# Mutational analysis of a nanobody designed against a STAS domain protein

The target was a STAS domain-containing protein from Betaproteobacteria.

Target sequence: MIRDAGDRIEVSGPLTLGKAREMLEAGSALIKRPETVFDLSRVKEVDSSGLTVVFGWVRAAKSQGKTARISNPPQNLLSLAALYGVTELLPLA

Starting nanobody, numbered sequentially along the chain: QVQLVESGGGLVQAGGSLRLSCAASERIFSTHNMGWFRQAPGKEREFVAAILKLFDITDYADSVKGRFTISRDNNKNTISLQMNSLKPEDTAVYYCAAMPLPGNYRSVSNVEHWGQGTQVTVSS

Folding the sequences together gives this model.
Amino acid sequence: MIRDAGDRIEVSGPLTLGKAREMLEAGSALIKRPETVFDLSRVKEVDSSGLTVVFGWVRAAKSQGKTARISNPPQNLLSLAALYGVTELLPLA
Amino acid sequence: QVQLVESGGGLVQAGGSLRLSCAASERIFSTHNMGWFRQAPGKEREFVAAILKLFDITDYADSVKGRFTISRDNNKNTISLQMNSLKPEDTAVYYCAAMPLPGNYRSVSNVEHWGQGTQVTVSS
Repeated sequence: MIRDAGDRIEVSGPLTLGKAREMLEAGSALIKRPETVFDLSRVKEVDSSGLTVVFGWVRAAKSQGKTARISNPPQNLLSLAALYGVTELLPLA
Repeated sequence: QVQLVESGGGLVQAGGSLRLSCAASERIFSTHNMGWFRQAPGKEREFVAAILKLFDITDYADSVKGRFTISRDNNKNTISLQMNSLKPEDTAVYYCAAMPLPGNYRSVSNVEHWGQGTQVTVSS
């Protein structure tokens, strides 16, 4: 589930293969400000599709001349980023 | 047969542009990160650019950011490197590379397959 909280976009529920397309589309639709922060503090489940979703939000923002960043990444997202060698590419707020 | 085939190298004046291409088998293209490395005379081979298949993102060495653009054509199983604003220090043999997943795609020692290389020479 993704909700516009005004100052940030709150993300809850899984960032996994079964939800990736839904989460990508829902989050992308809420990119309206020059800078958007996706708050991941309520995300518990992540697989490699979660990284794909995060990078997908960045591309969606960039295509509109905007930026997207994430806050409060769960540890398993950080571990997957390290596994794939992309830790330094994460769009951390 | 696993084979990476580069093309597009040549001689160009400083400030000019070149476009390199690399064709790979569908099997390699679908299972690897793809990128470019280069080796200048008397220097070690170094990372230039990569396109990360799983995440659809690109990464560049600091020395080429803003001037080089890597791209991918899934229909032709090719990657390309558009090189703009070329400088004499860009002179090198450029190698297409296939890097396994997962792994450090910037590390020469992790490259699984290399192309034969194509010479790029930038004159002042």

All structures and binding effects described here were predicted by computation and are not experimental findings.

## 1. L54T

Binder residue L54, in CDR2, rested against target Y84. The L54T variant was predicted to bind much more weakly than the starting sequence, which remained the working design. No reliable placement on the target emerged. Threonine is shorter, more polar and branched at the β-carbon, so it probably made a poor substitute for leucine against the aromatic ring.

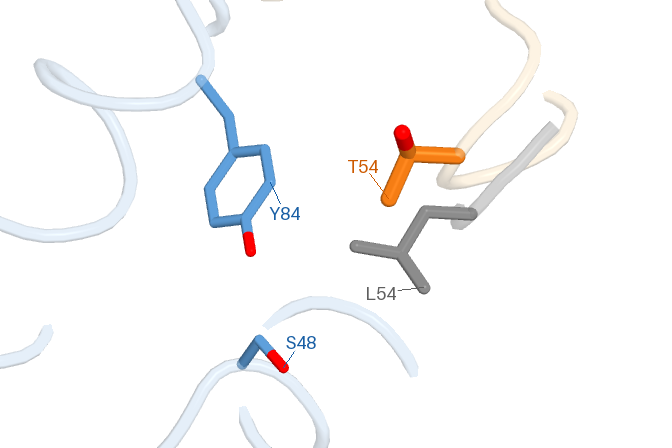
L54T near target S48 and Y84, with the old side chain gray, the new one orange and target residues blue. Throughout, dashed lines are the polar contacts of just the one model drawn; the text follows the consensus of the predictions, so the two can differ.

## 2. F55L and I57P

Binder F55 lay against target L51, F55, Y84 and V86 and formed a backbone hydrogen bond with R59, while binder I57 touched target F55 and L89. Together, F55L and I57P probably impaired binding severely and were discarded. The complex could not be modelled with confidence. Losing the aromatic ring or constraining the loop with proline could each have been responsible.

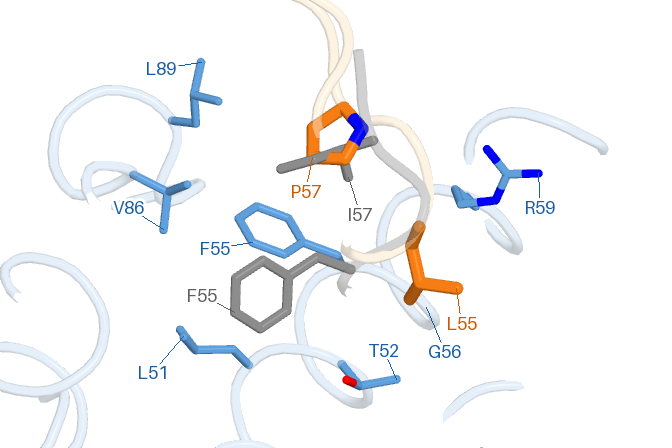
F55L and I57P with target L51, F55, R59, V86 and L89.

## 3. L54M, I57L and D59A

The three original residues contacted target Y84 (L54), F55 and L89 (I57), and L89 (D59). Calculations indicated that L54M, I57L and D59A were jointly neutral toward complex formation, and the working design was retained. M54 still met Y84 and L57 still met target F55, but L57 lost L89 and A59 only grazed it. Keeping hydrophobic side chains at 54 and 57 apparently sufficed, although opposing effects may have cancelled.

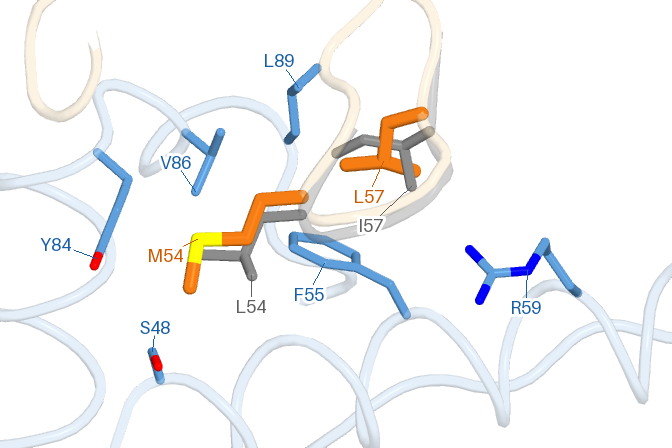
I57L and L54M with target F55, Y84, V86 and L89.

## 4. L54R and D56K

Binder L54 adjoined target Y84, and D56 lay against target R59, forming both a salt bridge and a backbone hydrogen bond. Predicted binding of the L54R/D56K variant was far weaker than that of the working design, and neither mutation was kept. Its position on the target was uncertain. Lysine may have repelled R59, or arginine may have suited the hydrophobic contact poorly.

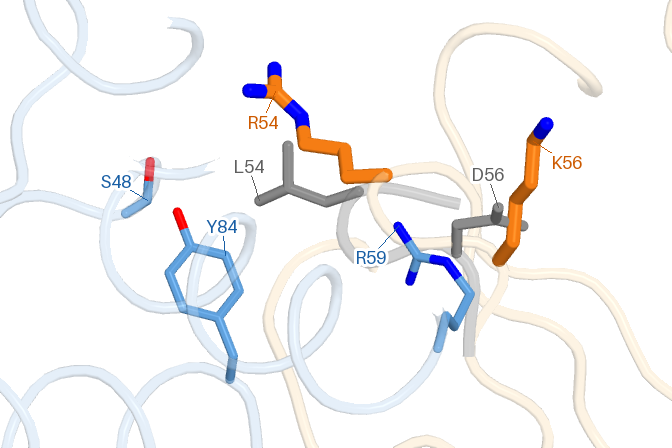
L54R and D56K laid onto the earlier design's pose, with target R59 and Y84.

## 5. G103Q

Binder G103, in CDR3, made only glancing contact with target L83 and Y84. The model pointed to impaired binding with G103Q, so glycine stayed. No dependable pose was obtained. A side chain here may have crowded the target, or the loop may have needed a backbone conformation that favors glycine.

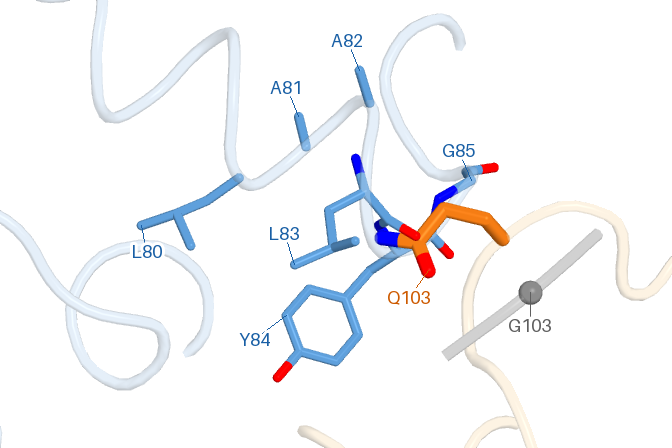
G103Q laid onto the earlier design's pose, with target residues L80 to G85.

## 6. L52F

Binder L52, in CDR2, lightly brushed target V86 and L89. Calculations indicated that L52F disfavored complex formation, and it was dropped. The variant could not be placed reliably. Although a larger hydrophobic group can tighten a loose contact, the rigid ring may have been too bulky for this space.

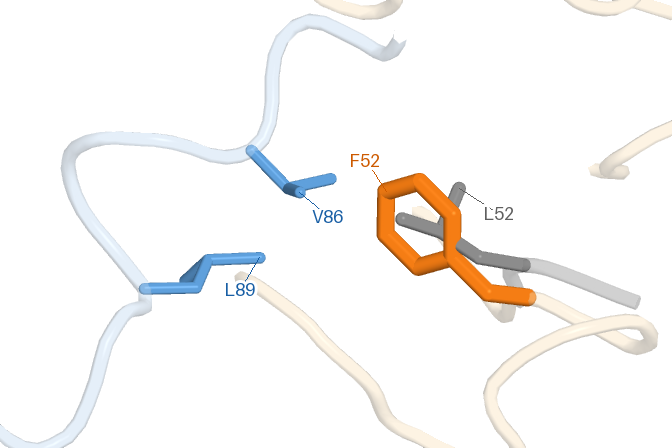
L52F beside target V86 and L89.

## 7. D56Q

Binder D56 engaged target R59 through packing, a salt bridge and a backbone hydrogen bond. The D56Q variant had predicted binding on par with the working design, which was left unchanged. Q56 still lay against R59 but made neither polar interaction. The salt bridge therefore seemed dispensable, perhaps because competition with water limited its net contribution.

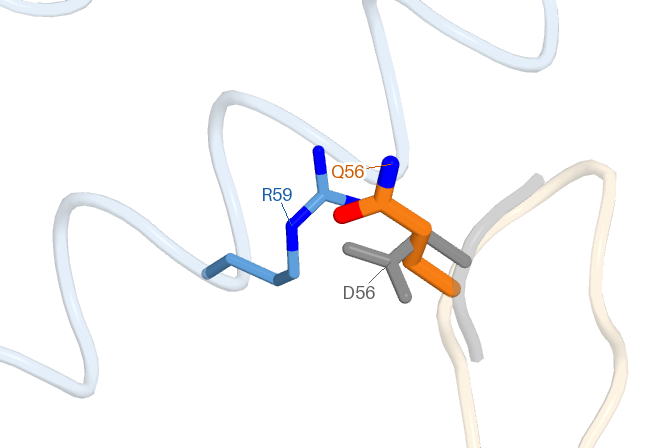
D56Q beside target R59.

## 8. D56S and G103L

This trial altered binder D56, the partner of target R59, and G103, which skimmed target L83 and Y84. For D56S with G103L, the prediction was a probable impairment, and both were set aside. The binding mode was unresolved. Serine may have been too short to lie along R59, but the loss of glycine, already unfavorable in trial 5, could also have explained the result.

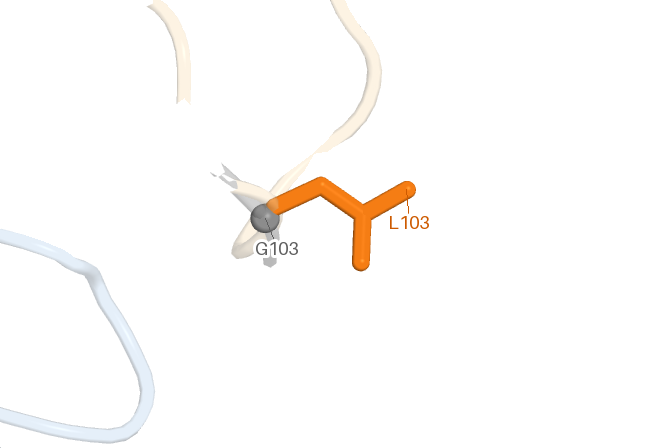
G103L laid onto the earlier design's pose, with no target residue close enough to be drawn.

## 9. L54I

L54I replaced the binder leucine touching target Y84 with its isomer. Calculations indicated that this strongly disfavored complex formation, so leucine was retained. No trustworthy complex was produced. Because isoleucine matches leucine in size and hydrophobicity, shape was the likely cause: both β-branched residues tried here fared badly, whereas unbranched methionine had been tolerated in trial 3.

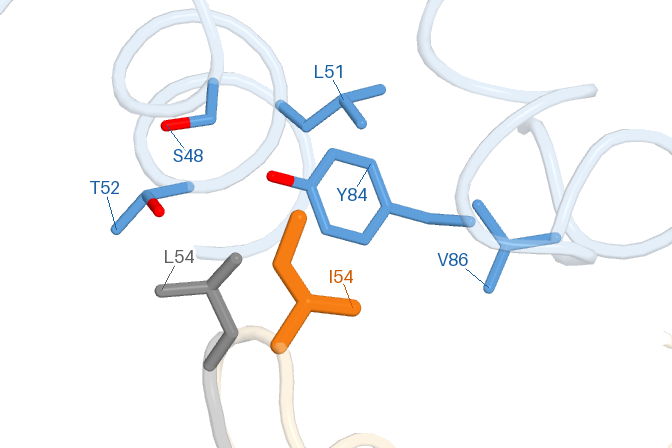
L54I with target S48, L51, T52, Y84 and V86.

## 10. L54M, D56E and P102R

Binder L54 touched target Y84, D56 paired with target R59, and P102 in CDR3 rested on target L83 and Y84. The variant carrying L54M, D56E and P102R was predicted to bind far more strongly and became the working design. Each new residue kept its predecessor's contacts, including the salt bridge and backbone hydrogen bond at 56, so the contacts alone did not explain the gain. Longer, flexible side chains may have fitted the same surfaces better, but no single mutation could be credited.

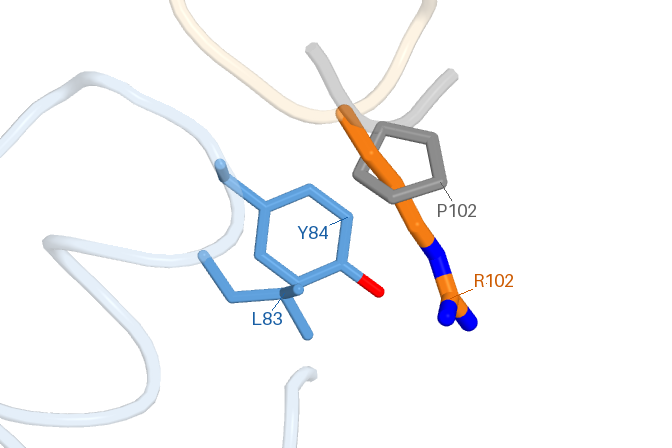
P102R beside target L83 and Y84.

## 11. F55L

In the new working design, binder F55 contacted target L51, T52, F55, Y84 and V86, with a backbone hydrogen bond to R59. F55L alone was a probable impairment in the model and was not adopted. Leucine kept T52, target F55 and the hydrogen bond but lost the other three contacts. Binder M54 gained L51, while the E56 salt bridge and the contact of R102 with Y84 disappeared. Leucine was apparently too small to span this hydrophobic patch.

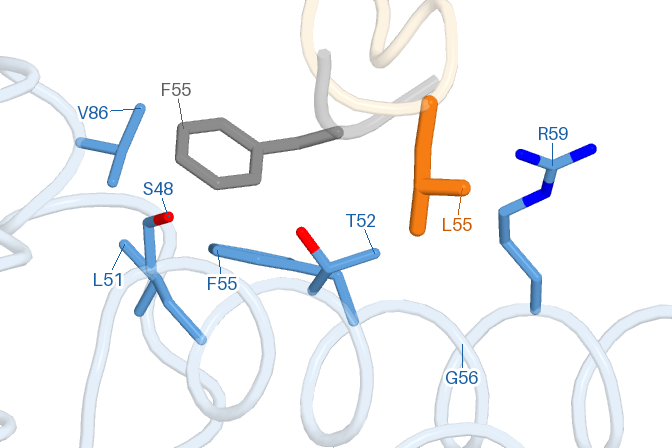
F55L with target L51, T52, F55, R59 and V86.

## 12. I57T and D59E

Binder I57 lay against target F55 and L89, and binder D59 also touched L89. Calculations indicated that I57T with D59E greatly disfavored complex formation, and the pair was discarded. E59 maintained its contact, but T57 lost target F55 and scarcely reached L89. This suggested a need for hydrophobic bulk at 57, although a contribution from D59E could not be excluded.

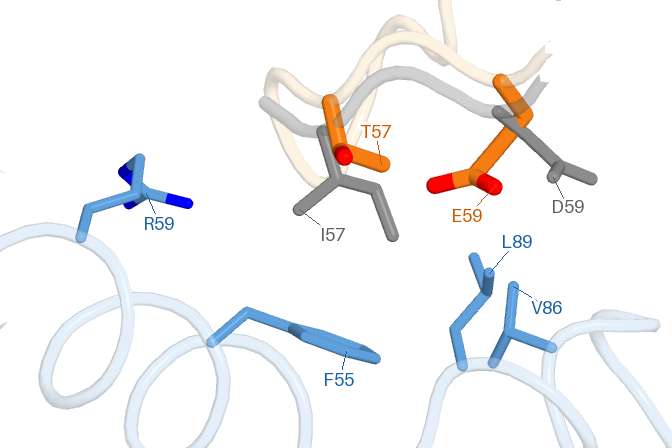
I57T and D59E with target F55, R59, V86 and L89.

## 13. D59T and Y105I

Binder D59 adjoined target L89, while Y105 in CDR3 loosely bordered target Y84, G85, V86 and L89. Predicted binding of the D59T/Y105I variant was much weaker, leaving the working design in place. No convincing pose was found. Isoleucine may have been unable to cover the surface available to a flat ring, but its effect was inseparable from that of D59T.

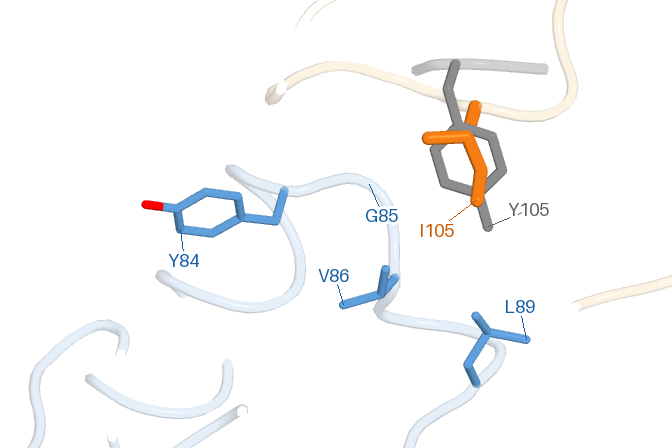
Y105I with target Y84, G85, V86 and L89.

## 14. F55Y, E56L and R102Q

Binder F55 occupied the hydrophobic patch around target L51, F55 and V86, E56 paired with target R59, and R102 lay on target L83 and Y84. The forecast for F55Y, E56L and R102Q together was a severe impairment, and none was kept. The complex was poorly defined. A hydroxyl may have been costly to bury in the patch, though either of the other mutations could have contributed.

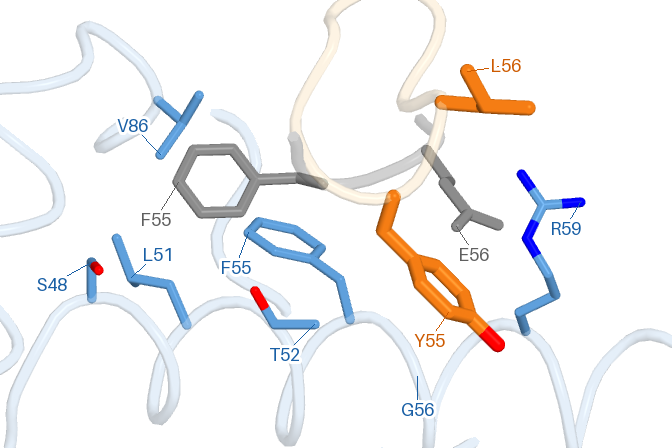
F55Y and E56L with target L51, T52, F55, R59 and V86.

## 15. E56D, M99V and P100S

Binder E56 formed a salt bridge and backbone hydrogen bond with target R59, whereas M99 and P100 in CDR3 had no persistent target contact. Calculations indicated that E56D, M99V and P100S disfavored complex formation, and they were dropped. D56 only grazed R59, and V99 and S100 remained off the interface. Binder Y105 settled against G85, but R102 lost Y84. Since aspartate had reached R59 in the starting design, a shift in CDR3 was as plausible a cause as the shorter acid.

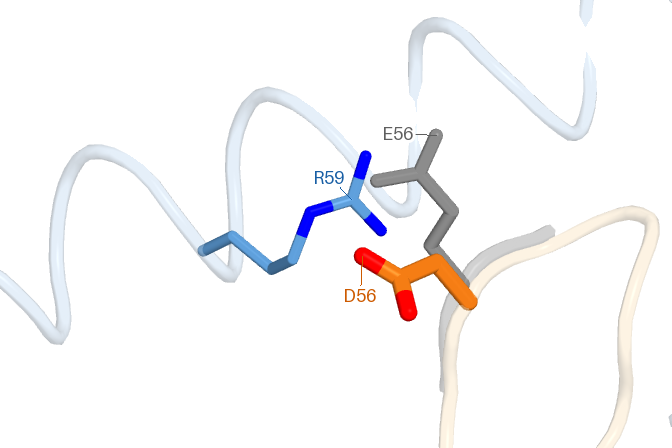
E56D beside target R59.

## 16. F55V and L101F

Binder F55 spanned the hydrophobic patch, and L101 in CDR3 just reached target Y84. The F55V/L101F variant was predicted to bind more weakly than the working design and was not pursued. V55 retained only target L51 and F55, while F101 lay against Y84, which R102 no longer did. Binder M54 gained a backbone hydrogen bond to target T52, which E56 also touched. These new contacts probably could not compensate for the missing ring at 55.

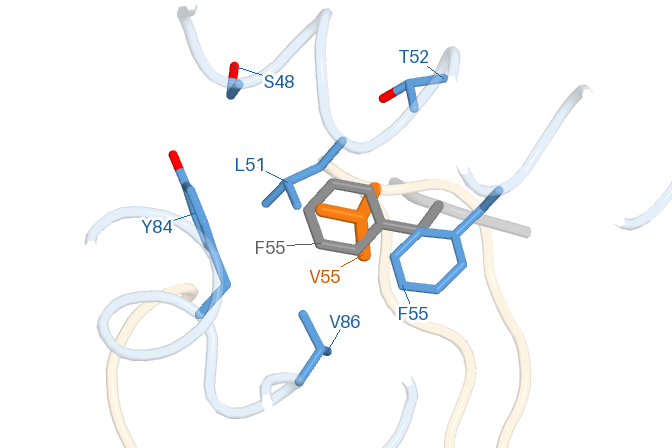
F55V with target L51, T52, F55, Y84 and V86.

## 17. S30R and K53I

Neither binder S30, in CDR1, nor K53, in CDR2, contacted the target consistently. S30R with K53I was a probable improvement in modelled binding, and both entered the working design. The new residues also stayed clear of the target, so direct contacts offered no explanation. An indirect effect on loop conformation was possible.

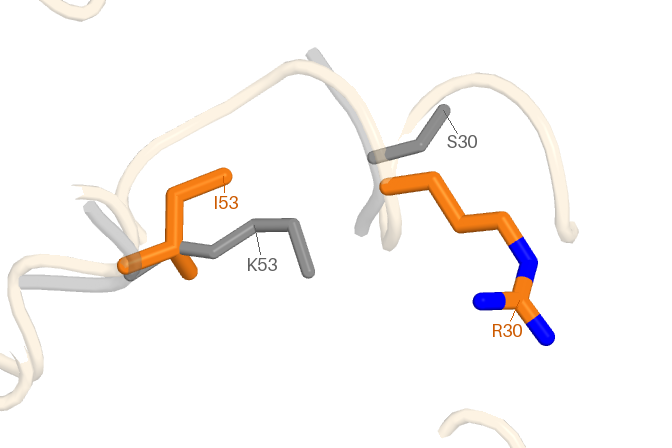
S30R and K53I, with no target residue close enough to be drawn.

## 18. I57Q, D59K and L101T

Binder I57 now rested on target F55, D59 on target L89, and L101 marginally on target Y84. Calculations indicated that I57Q, D59K and L101T heavily disfavored complex formation, so the working design stood. The variant had no well-supported pose. A polar residue at 57 again accompanied a large predicted loss, but the charge reversal at 59 and the change at 101 confounded that reading.

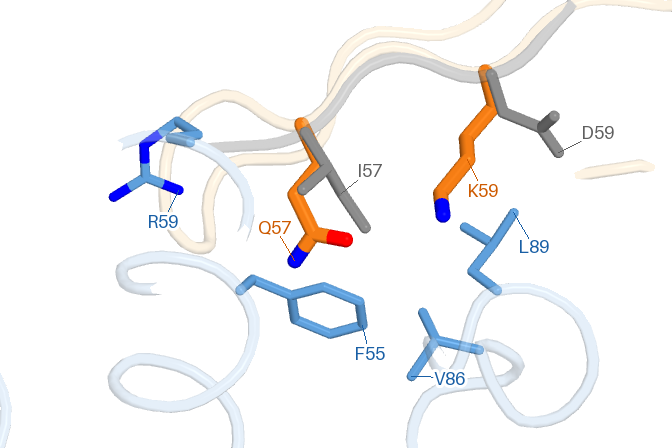
I57Q and D59K laid onto the earlier design's pose, with target F55, R59, V86 and L89.

## 19. Y105F

Binder Y105 made only slight contact with target Y84, G85, V86 and L89. The Y105F variant was predicted to bind more strongly than the working design and replaced it. F105 packed against G85 and L89, although the salt bridge between binder E56 and target R59 was lost. Removing the hydroxyl probably let the ring settle closer to this largely nonpolar surface.

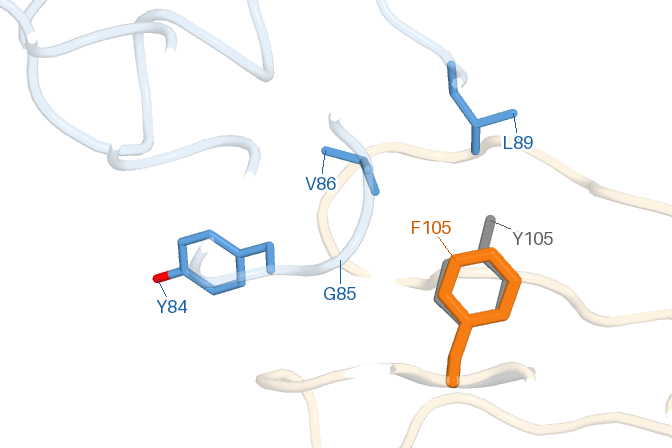
Y105F with target Y84, G85, V86 and L89.

## The final design and the target's preferences

The best design carried S30R, K53I, L54M, D56E, P102R and Y105F, and its predicted binding was far stronger than that of the starting nanobody.

Final sequence: QVQLVESGGGLVQAGGSLRLSCAASERIFRTHNMGWFRQAPGKEREFVAAILIMFEITDYADSVKGRFTISRDNNKNTISLQMNSLKPEDTAVYYCAAMPLRGNFRSVSNVEHWGQGTQVTVSS

Its confidently modelled interface lay on a mostly helical surface of the target. It included a backbone-to-backbone hydrogen bond between binder G103 and target L83, and a salt bridge between binder R106 and target E88.

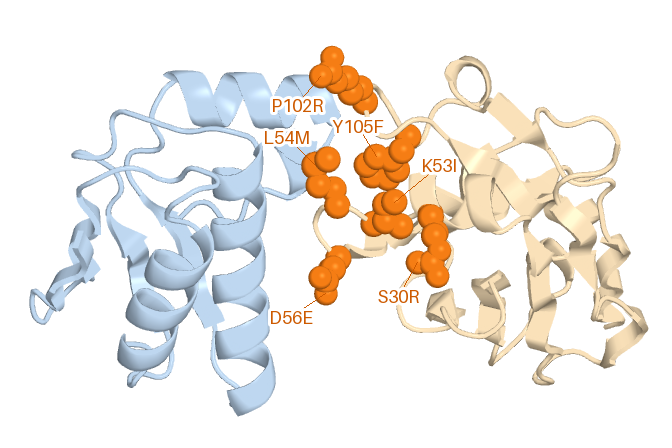
The final complex, with the target pale blue, the binder pale orange and side chains that differ from the start shown as orange spheres.

The predictions favored a hydrophobic CDR2 centered on phenylalanine at 55, covering target L51, F55, Y84 and V86. Beside it, they favored methionine or leucine at 54 against Y84, and isoleucine or possibly leucine at 57 against target F55. Position 56 was best served by a long polar side chain lying along target R59, with no apparent need for a salt bridge. Aspartate remained at 59, touching target L89, but was never varied alone.

In CDR3, the predictions favored glycine at 103 and phenylalanine at 105, against target G85 and L89. Arginine at 102, over target L83 and Y84, was supported only in combination, as were the non-contacting R30 and I53.

The model argued against β-branching at 54, a smaller side chain at 55, phenylalanine at 52 and added bulk at 103. With less certainty, because other mutations accompanied them, it also disfavored positive charge at 54 or 56, tyrosine at 55, proline or polar residues at 57, and loss of the ring at 105.